Side-chain replacements in a minibinder against a DUF2059 domain-containing protein

The target is a DUF2059 domain-containing protein from Gammaproteobacteria.

Target sequence: MKKSLTALLLGASLLTLPAMAGEVDRRAQVEELLNAMKADSLMDSIYSQMDGMMQQMAAQLQVKDSEREQFTAYTQKVIQLITDEMGWNKIKGPMVDIYVNNYSEKELADMLAFYRSESGQSMVNKMPAVMQQSMQYTMGMMQQLTPKIQAMSQEFQQQLQASREQAQSSKQ

Starting binder sequence: GKAELAVAIIEASLKAQKAEKEVIEQYKEYEKSKGKGGKEKEAAEKLIEKINNYYLAEFKVLLLKLYYILS

Co-folded model of the target and the binder:
Amino acid sequence: MKKSLTALLLGASLLTLPAMAGEVDRRAQVEELLNAMKADSLMDSIYSQMDGMMQQMAAQLQVKDSEREQFTAYTQKVIQLITDEMGWNKIKGPMVDIYVNNYSEKELADMLAFYRSESGQSMVNKMPAVMQQSMQYTMGMMQQLTPKIQAMSQEFQQQLQASREQAQSSKQ
Amino acid sequence: GKAELAVAIIEASLKAQKAEKEVIEQYKEYEKSKGKGGKEKEAAEKLIEKINNYYLAEFKVLLLKLYYILS
């Protein structure tokens, strides 16, 4: 009568092995997806954009030639620290975990097939520019909306003050 | 979702624009303070702080855009 204990040990081992193999396959599938999306190249472009913003800032400030080397050296140290602490090598692992935990094998396979397609690669290459244009439009709308809300708030506060004064001075 | 992330990108972009203006303004104060000893040192320390704030704010914008693309 030892079959229940033996079955538990064998059952646990058998269930564990297929589950680990399936998880490894899904992690590899997500890594292929992130490669097809060019996620590492997008991170490299972020570092290049940071360097470009540093150079643009130095030009706008008209930093003297005598101080330009010190300005550049300091700002490159800041960018390097950000890269070391928040770079793709630090972000990739958690990103893979998020995809594995939120998408099925079928969804990941369909996504990978799309991103490997000619249209998928076209979207990957164009997405940064499309996003930039979309965000510029929306940000312009938000900037126009803010003063309108402020004006409405000021009118409301004036209406509340008038109502309070009217209620206090009643019969007068 | 992607709508919340888009709002976060816009907010971060506005903060980065403000931080950029603060660097430009503080650089002018630093230039005025040259040759004034302790005032120059104080202005330089503030300038470094503004530069750090600006680059961190811009990096946040770029990371949020990356997450938007990848989600």

The structures and the effects on binding are all computed, and none has been tested by experiment.

The first trial makes I48→V in the starting binder, which is our reference until a variant outranks it. I48, on the second helix, rests against the target's Y74. For this replacement, the model expects binding to hold. Valine still reaches Y74, so the extra carbon of isoleucine seems dispensable. A tie leaves the reference as it is, and I48 stays.

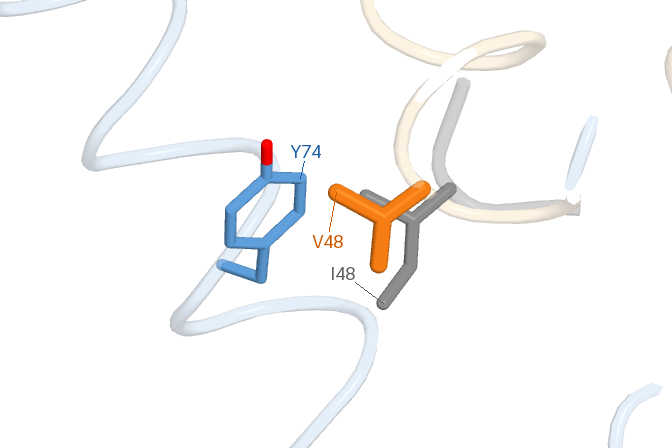
I48→V beside the target's Y74, with the old side chain in gray, the new one in orange and the target's residue in blue. Dashes in these pictures mark polar contacts in a single prediction; the description keeps to bonds found in a majority of the models.

Next is L62→K, at a second-helix leucine that lies against the target's I46, Q49 and M50. When it is applied, contact with the target is predicted to strengthen, and K62 joins the reference. Lysine keeps the same partners, presumably packing with its hydrocarbon stem while its charged tip stays in more polar surroundings. The binder's Y54 and Y55 also pick up the target's M53, so some of the benefit may be indirect.

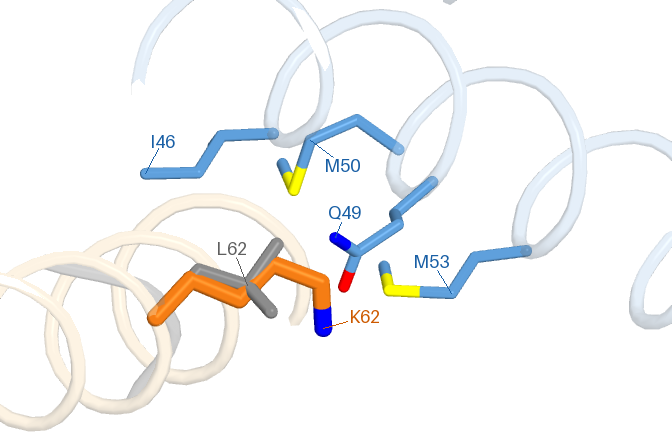
L62→K with the target's I46, Q49, M50 and M53.

The third trial pairs N52→D with Y54→E on the second helix. N52 touches and hydrogen-bonds to the target's Y74, while Y54 covers the target's M53 and M57. Against the reference, this variant loses on predicted affinity and is dropped. It cannot be placed on the target with confidence, so there are no new contacts to read. Putting carboxylates against a largely nonpolar surface is a plausible cause, but either replacement could be responsible.

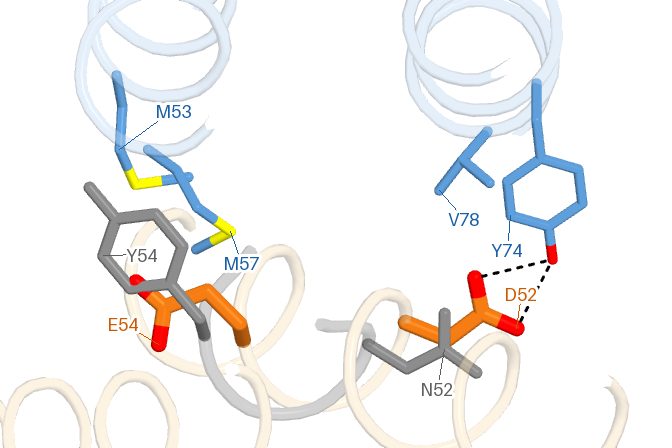
N52→D and Y54→E with the target's M53, M57, Y74 and V78.

On the first helix, Y30→K replaces a tyrosine that only grazes the target's E67. The variant is predicted to bind about as strongly as the reference, so Y30 stays. Lysine does form a salt bridge with E67, while the binder's I24 loses the target's Q60. The charge pair may do little more than repay the cost of shedding water.

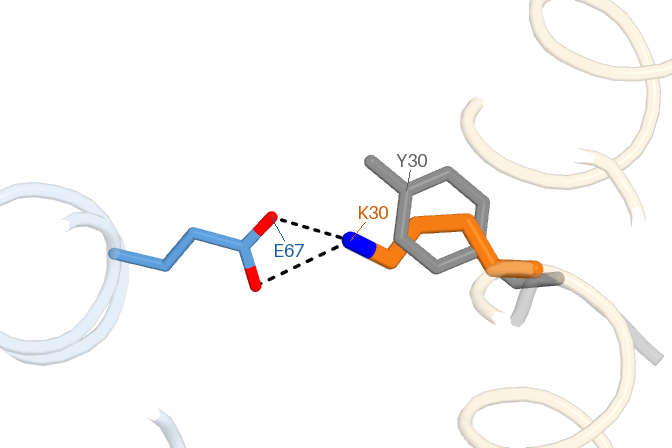
Y30→K beside the target's E67.

The fifth trial combines L56→R and E58→L on the second helix, where L56 touches the target's I82 and E58 the target's M53. After these replacements, the modeled binder holds the target more loosely than the reference does, and neither is kept. Arginine finds no stable partner, whereas leucine keeps M53 and adds the target's M50. Nearby contacts rearrange too, with the binder's Y55 gaining some and its N52 no longer packing against the target's Y74. I suspect the exchange of a hydrophobic contact at I82 for a charge, though the trial does not isolate it.

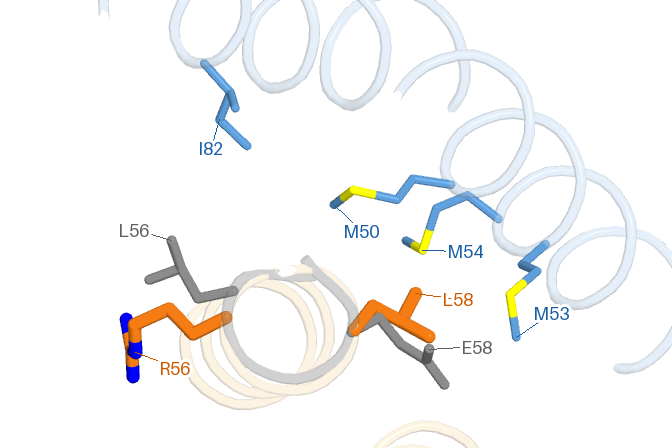
L56→R and E58→L with the target's M50, M53, M54 and I82.

Farther along that helix, L66→F changes a leucine sitting among the target's L42, M43 and I46. Here the model expects binding to rise, and F66 is carried forward. The ring keeps those neighbors and extends to the target's A39 and W88, although the binder's L63 lets go of M43. This looks like a hydrophobic pocket with more room than leucine can fill.

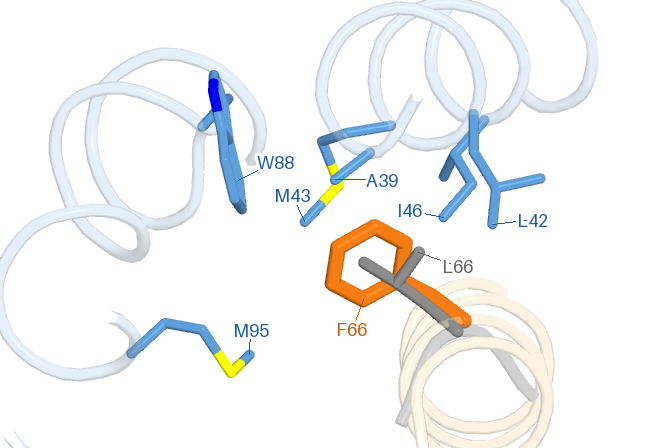
L66→F among the target's A39, L42, M43, I46, W88 and M95.

The seventh trial is I69→M, near the end of the second helix, where isoleucine meets the target's L42, M127, P128 and M131. With it, the predicted strength of contact should persist unchanged, and I69 stays. Methionine touches the same residues, while the binder's F66 slips off the target's I46. A flexible nonpolar chain apparently serves as well here as a branched one.

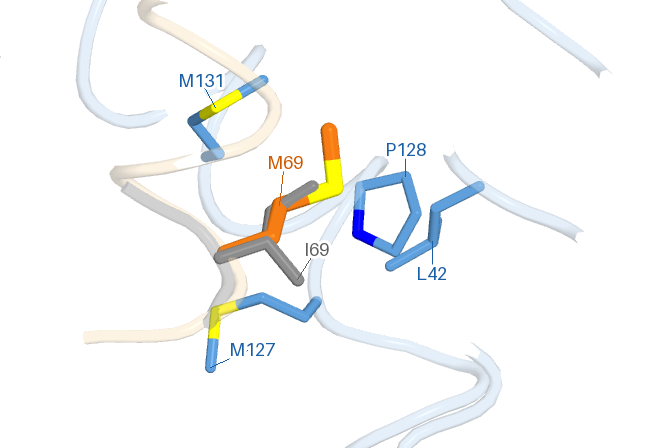
I69→M with the target's L42, M127, P128 and M131.

Back on the first helix, V23→D replaces a valine that leans on the target's M57. The variant loses to the reference on computed affinity and is set aside. Aspartate remains against M57; elsewhere, the binder's Y55 loses the target's V78, and the binder's L63 regains the target's M43. The likely cost is a partly buried carboxylate next to a methionine that cannot compensate for its charge.

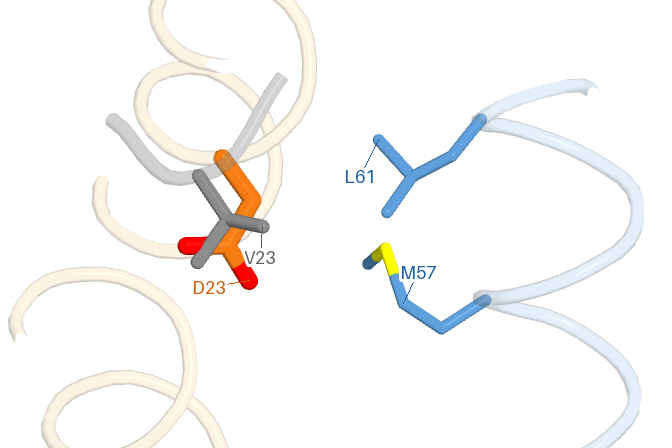
V23→D with the target's M57 and L61.

The ninth trial, F59→L, shrinks a second-helix side chain that spans the target's I46, M50, I82 and M86. By the model's estimate, the variant probably binds as strongly as the reference, which keeps F59. Leucine retains only M50 and I82. Among other shifts, the binder's Y55 trades packing against the target's T75 for a hydrogen bond, and the binder's L63 meets the target's M43. These adjustments may offset the shorter reach.

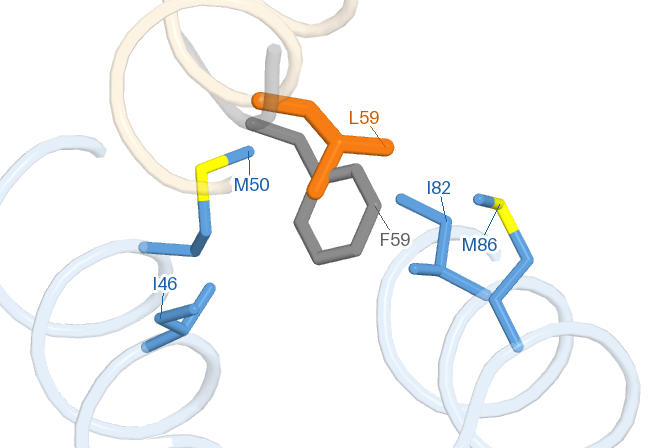
F59→L with the target's I46, M50, I82 and M86.

I69→V trims the second-helix isoleucine that contacts the target's L42, M127, P128 and M131. After the replacement, the binder is expected to hold on about as tightly as the reference does, so valine is not adopted. It gives up P128 and keeps the rest, which suggests that the proline contact contributes little.

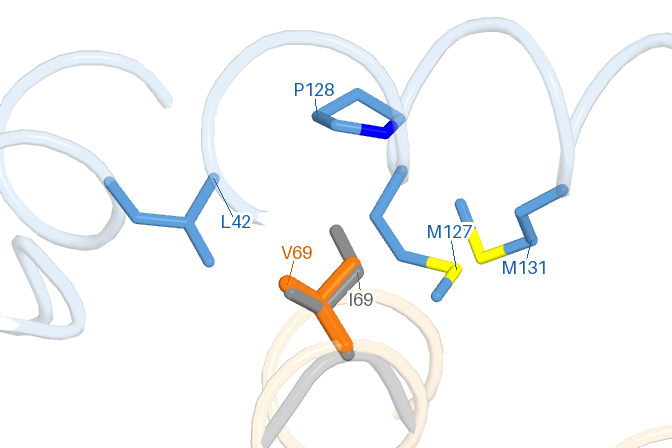
I69→V with the target's L42, M127, P128 and M131.

The eleventh trial joins K34→N to E58→W. K34, in the binder's loop, forms a salt bridge with the target's E67 but also sits near the like charge of the target's K64; E58, on the second helix, touches the target's M53. For this pair, the model expects binding to hold, and neither is kept. Asparagine merely brushes K64, so an attraction and a repulsion disappear together and may cancel. Tryptophan, for all its bulk, still packs only against M53. Changes elsewhere, including a hydrogen bond from the binder's K62 to the target's Q49, bring no evident net benefit.

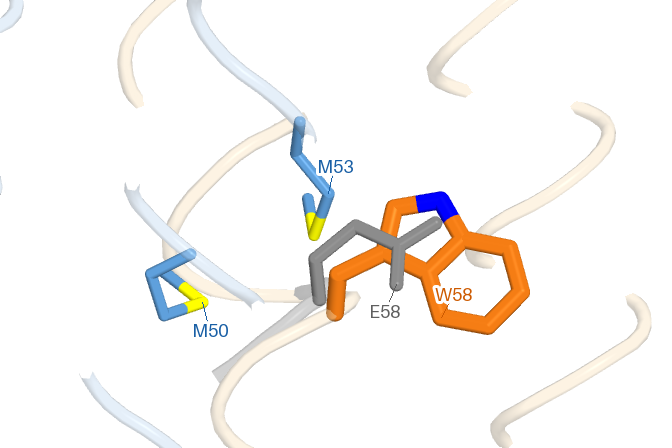
E58→W with the target's M50 and M53.

I51→L and Y55→F come together, a turn apart on the second helix. I51 touches the target's F71, and Y55 lies among the target's M50, M53, M54, T75 and V78. With both applied, the modeled contact should strengthen, and the pair enters the reference. Leucine stays on F71, and phenylalanine keeps M54, T75 and V78. Farther off, the binder's L63 recovers the target's M43, and the binder's K65 hydrogen-bonds to the target's Q132. Removing a hydroxyl from mostly nonpolar surroundings may help, as may leucine's different shape, but the credit cannot be divided.

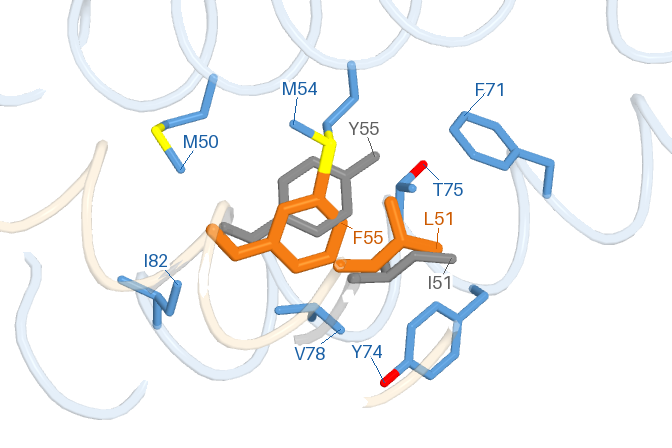
I51→L and Y55→F with the target's M50, M54, F71, Y74, T75, V78 and I82.

The thirteenth trial, F66→W, enlarges the second-helix ring that now touches the target's A39, L42, M43 and W88. Against the reference, it ties on predicted affinity, and F66 stays. Tryptophan adds the target's I46 and M95 and makes a hydrogen bond to the backbone of A39. The richer contacts do not explain a tie; perhaps accommodating the larger ring costs what it earns.

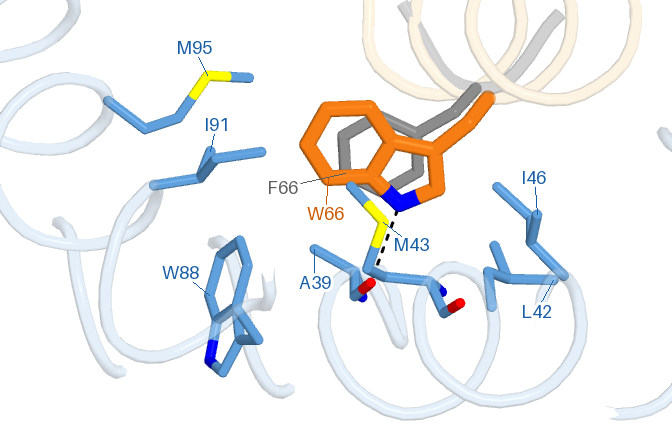
F66→W among the target's A39, L42, M43, I46, W88, I91 and M95.

I10→V shortens a first-helix side chain in contact with the target's T138, M139 and M142. The variant is expected to bind about as strongly as the reference, so I10 remains. Valine keeps T138 and M142 and exchanges M139 for the target's M135, apparently an even trade between methionines.

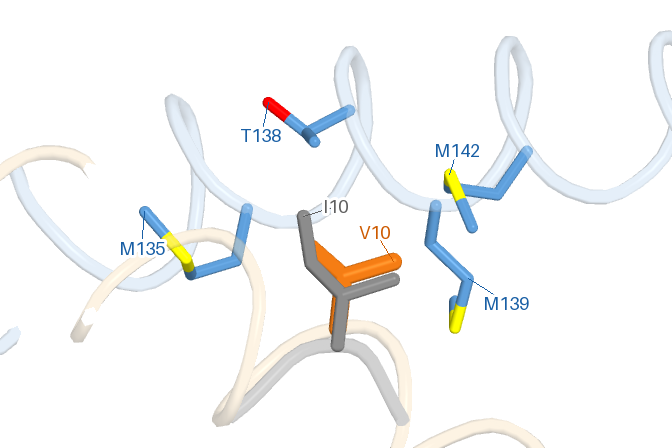
I10→V with the target's M135, T138, M139 and M142.

The fifteenth trial makes G1→S and E58→Q. G1, at the binder's amino terminus, has no lasting contact with the target, and E58, on the second helix, now lies along the target's M50 and M53. After both replacements, the predicted grip is about as tight as that of the reference, and neither is carried forward. Serine finds no partner either, and glutamine touches the same methionines, so the charge at binder position 58 seems to matter little.

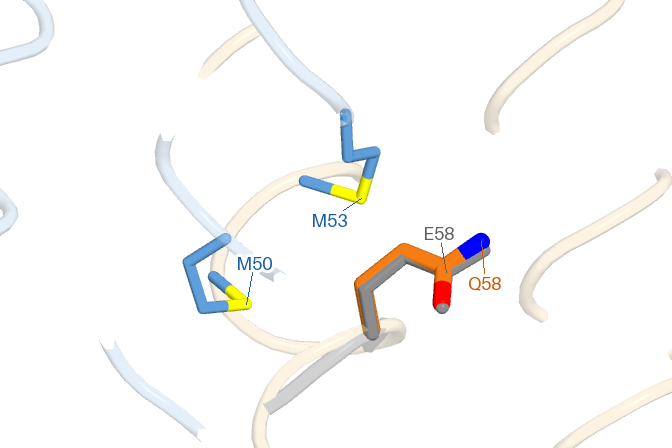
E58→Q with the target's M50 and M53.

L14→K replaces a first-helix leucine that rests on the target's M139. The model expects binding to stay level, and the reference keeps L14. Lysine makes no steady contact with the target, so the leucine's contact is probably peripheral, at a spot where a charge can turn toward water.

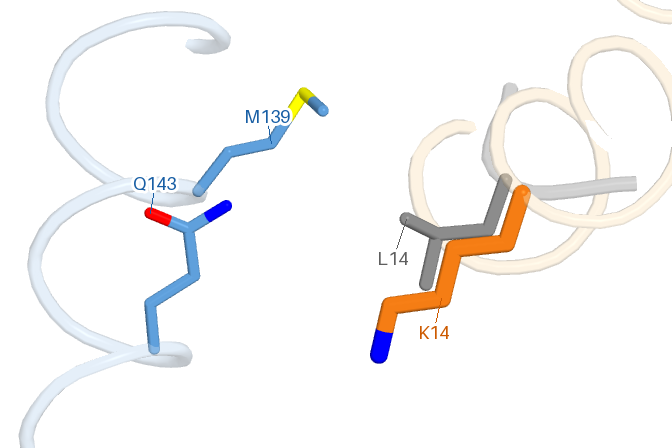
L14→K with the target's M139 and Q143.

The seventeenth trial is F55→I, where the second-helix ring sits against the target's M54, T75 and V78. When it is applied, contact with the target is predicted to strengthen, and I55 becomes part of the reference. Isoleucine has exactly the same partners, so the contacts alone do not explain the gain. A compact, branched side chain may simply fit this space more comfortably than a ring.

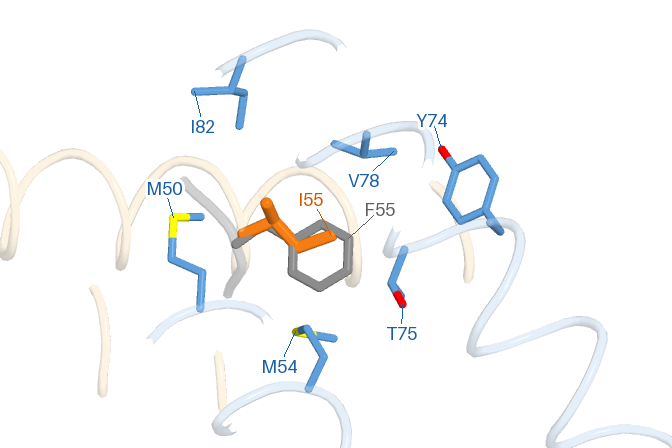
F55→I with the target's M50, M54, Y74, T75, V78 and I82.

I69→M is then tried on this reference, whose second-helix isoleucine still meets the target's L42, M127, P128 and M131. The variant ties on computed affinity, and I69 stays. Methionine loses L42 this time and keeps the others, again suggesting a site that accepts several nonpolar shapes.

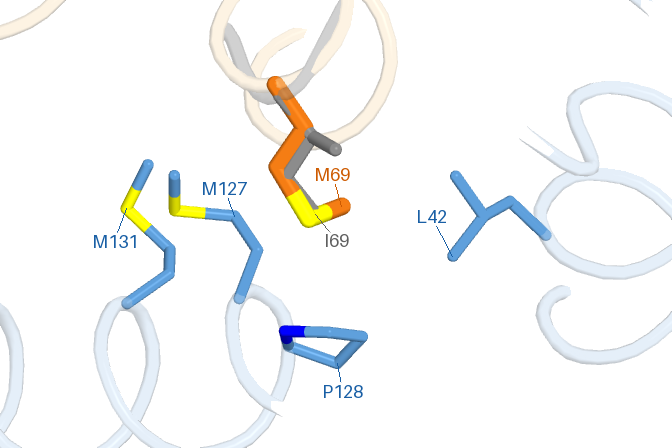
I69→M beside the target's L42, M127, P128 and M131.

The best design overall carries I51→L, Y55→I (by way of phenylalanine), L62→K and L66→F, and it is predicted to bind far better than the start.

Final binder sequence: GKAELAVAIIEASLKAQKAEKEVIEQYKEYEKSKGKGGKEKEAAEKLIEKLNNYILAEFKVKLLKFYYILS

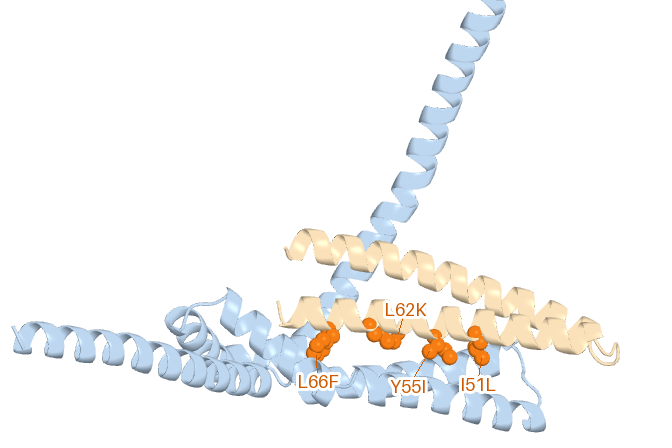
The whole final complex, with the target in pale blue, the binder in pale orange and the side chains that differ from the start as orange spheres.

For this target, the predictions favor a mostly nonpolar binder face fitted to its methionine-rich helices, with the binder's second helix carrying most of the interface. The clearest preferences are an aromatic ring at binder position 66, reaching the target's A39 and W88; isoleucine rather than a ring at 55, against the target's M54, T75 and V78; and lysine rather than leucine at 62, alongside the target's I46, Q49 and M50. Leucine at 51 sits well against the target's F71, though its own contribution is unresolved. Binder positions 10, 48, 59 and 69 accept the other nonpolar side chains tried, while 14 and 30 tolerate lysine, and 58 appears permissive.

The predictions disfavor a carboxylate at binder position 23, against the target's M57, where valine does better. On the weaker evidence of paired replacements, they also favor keeping the binder's N52, with its hydrogen bond to the target's Y74, and the binder's Y54 and L56 over placing charges there. An added salt bridge at 30 or a still larger ring at 66 brings no predicted gain, so fit to the nonpolar surface seems to count for more than simply adding contacts.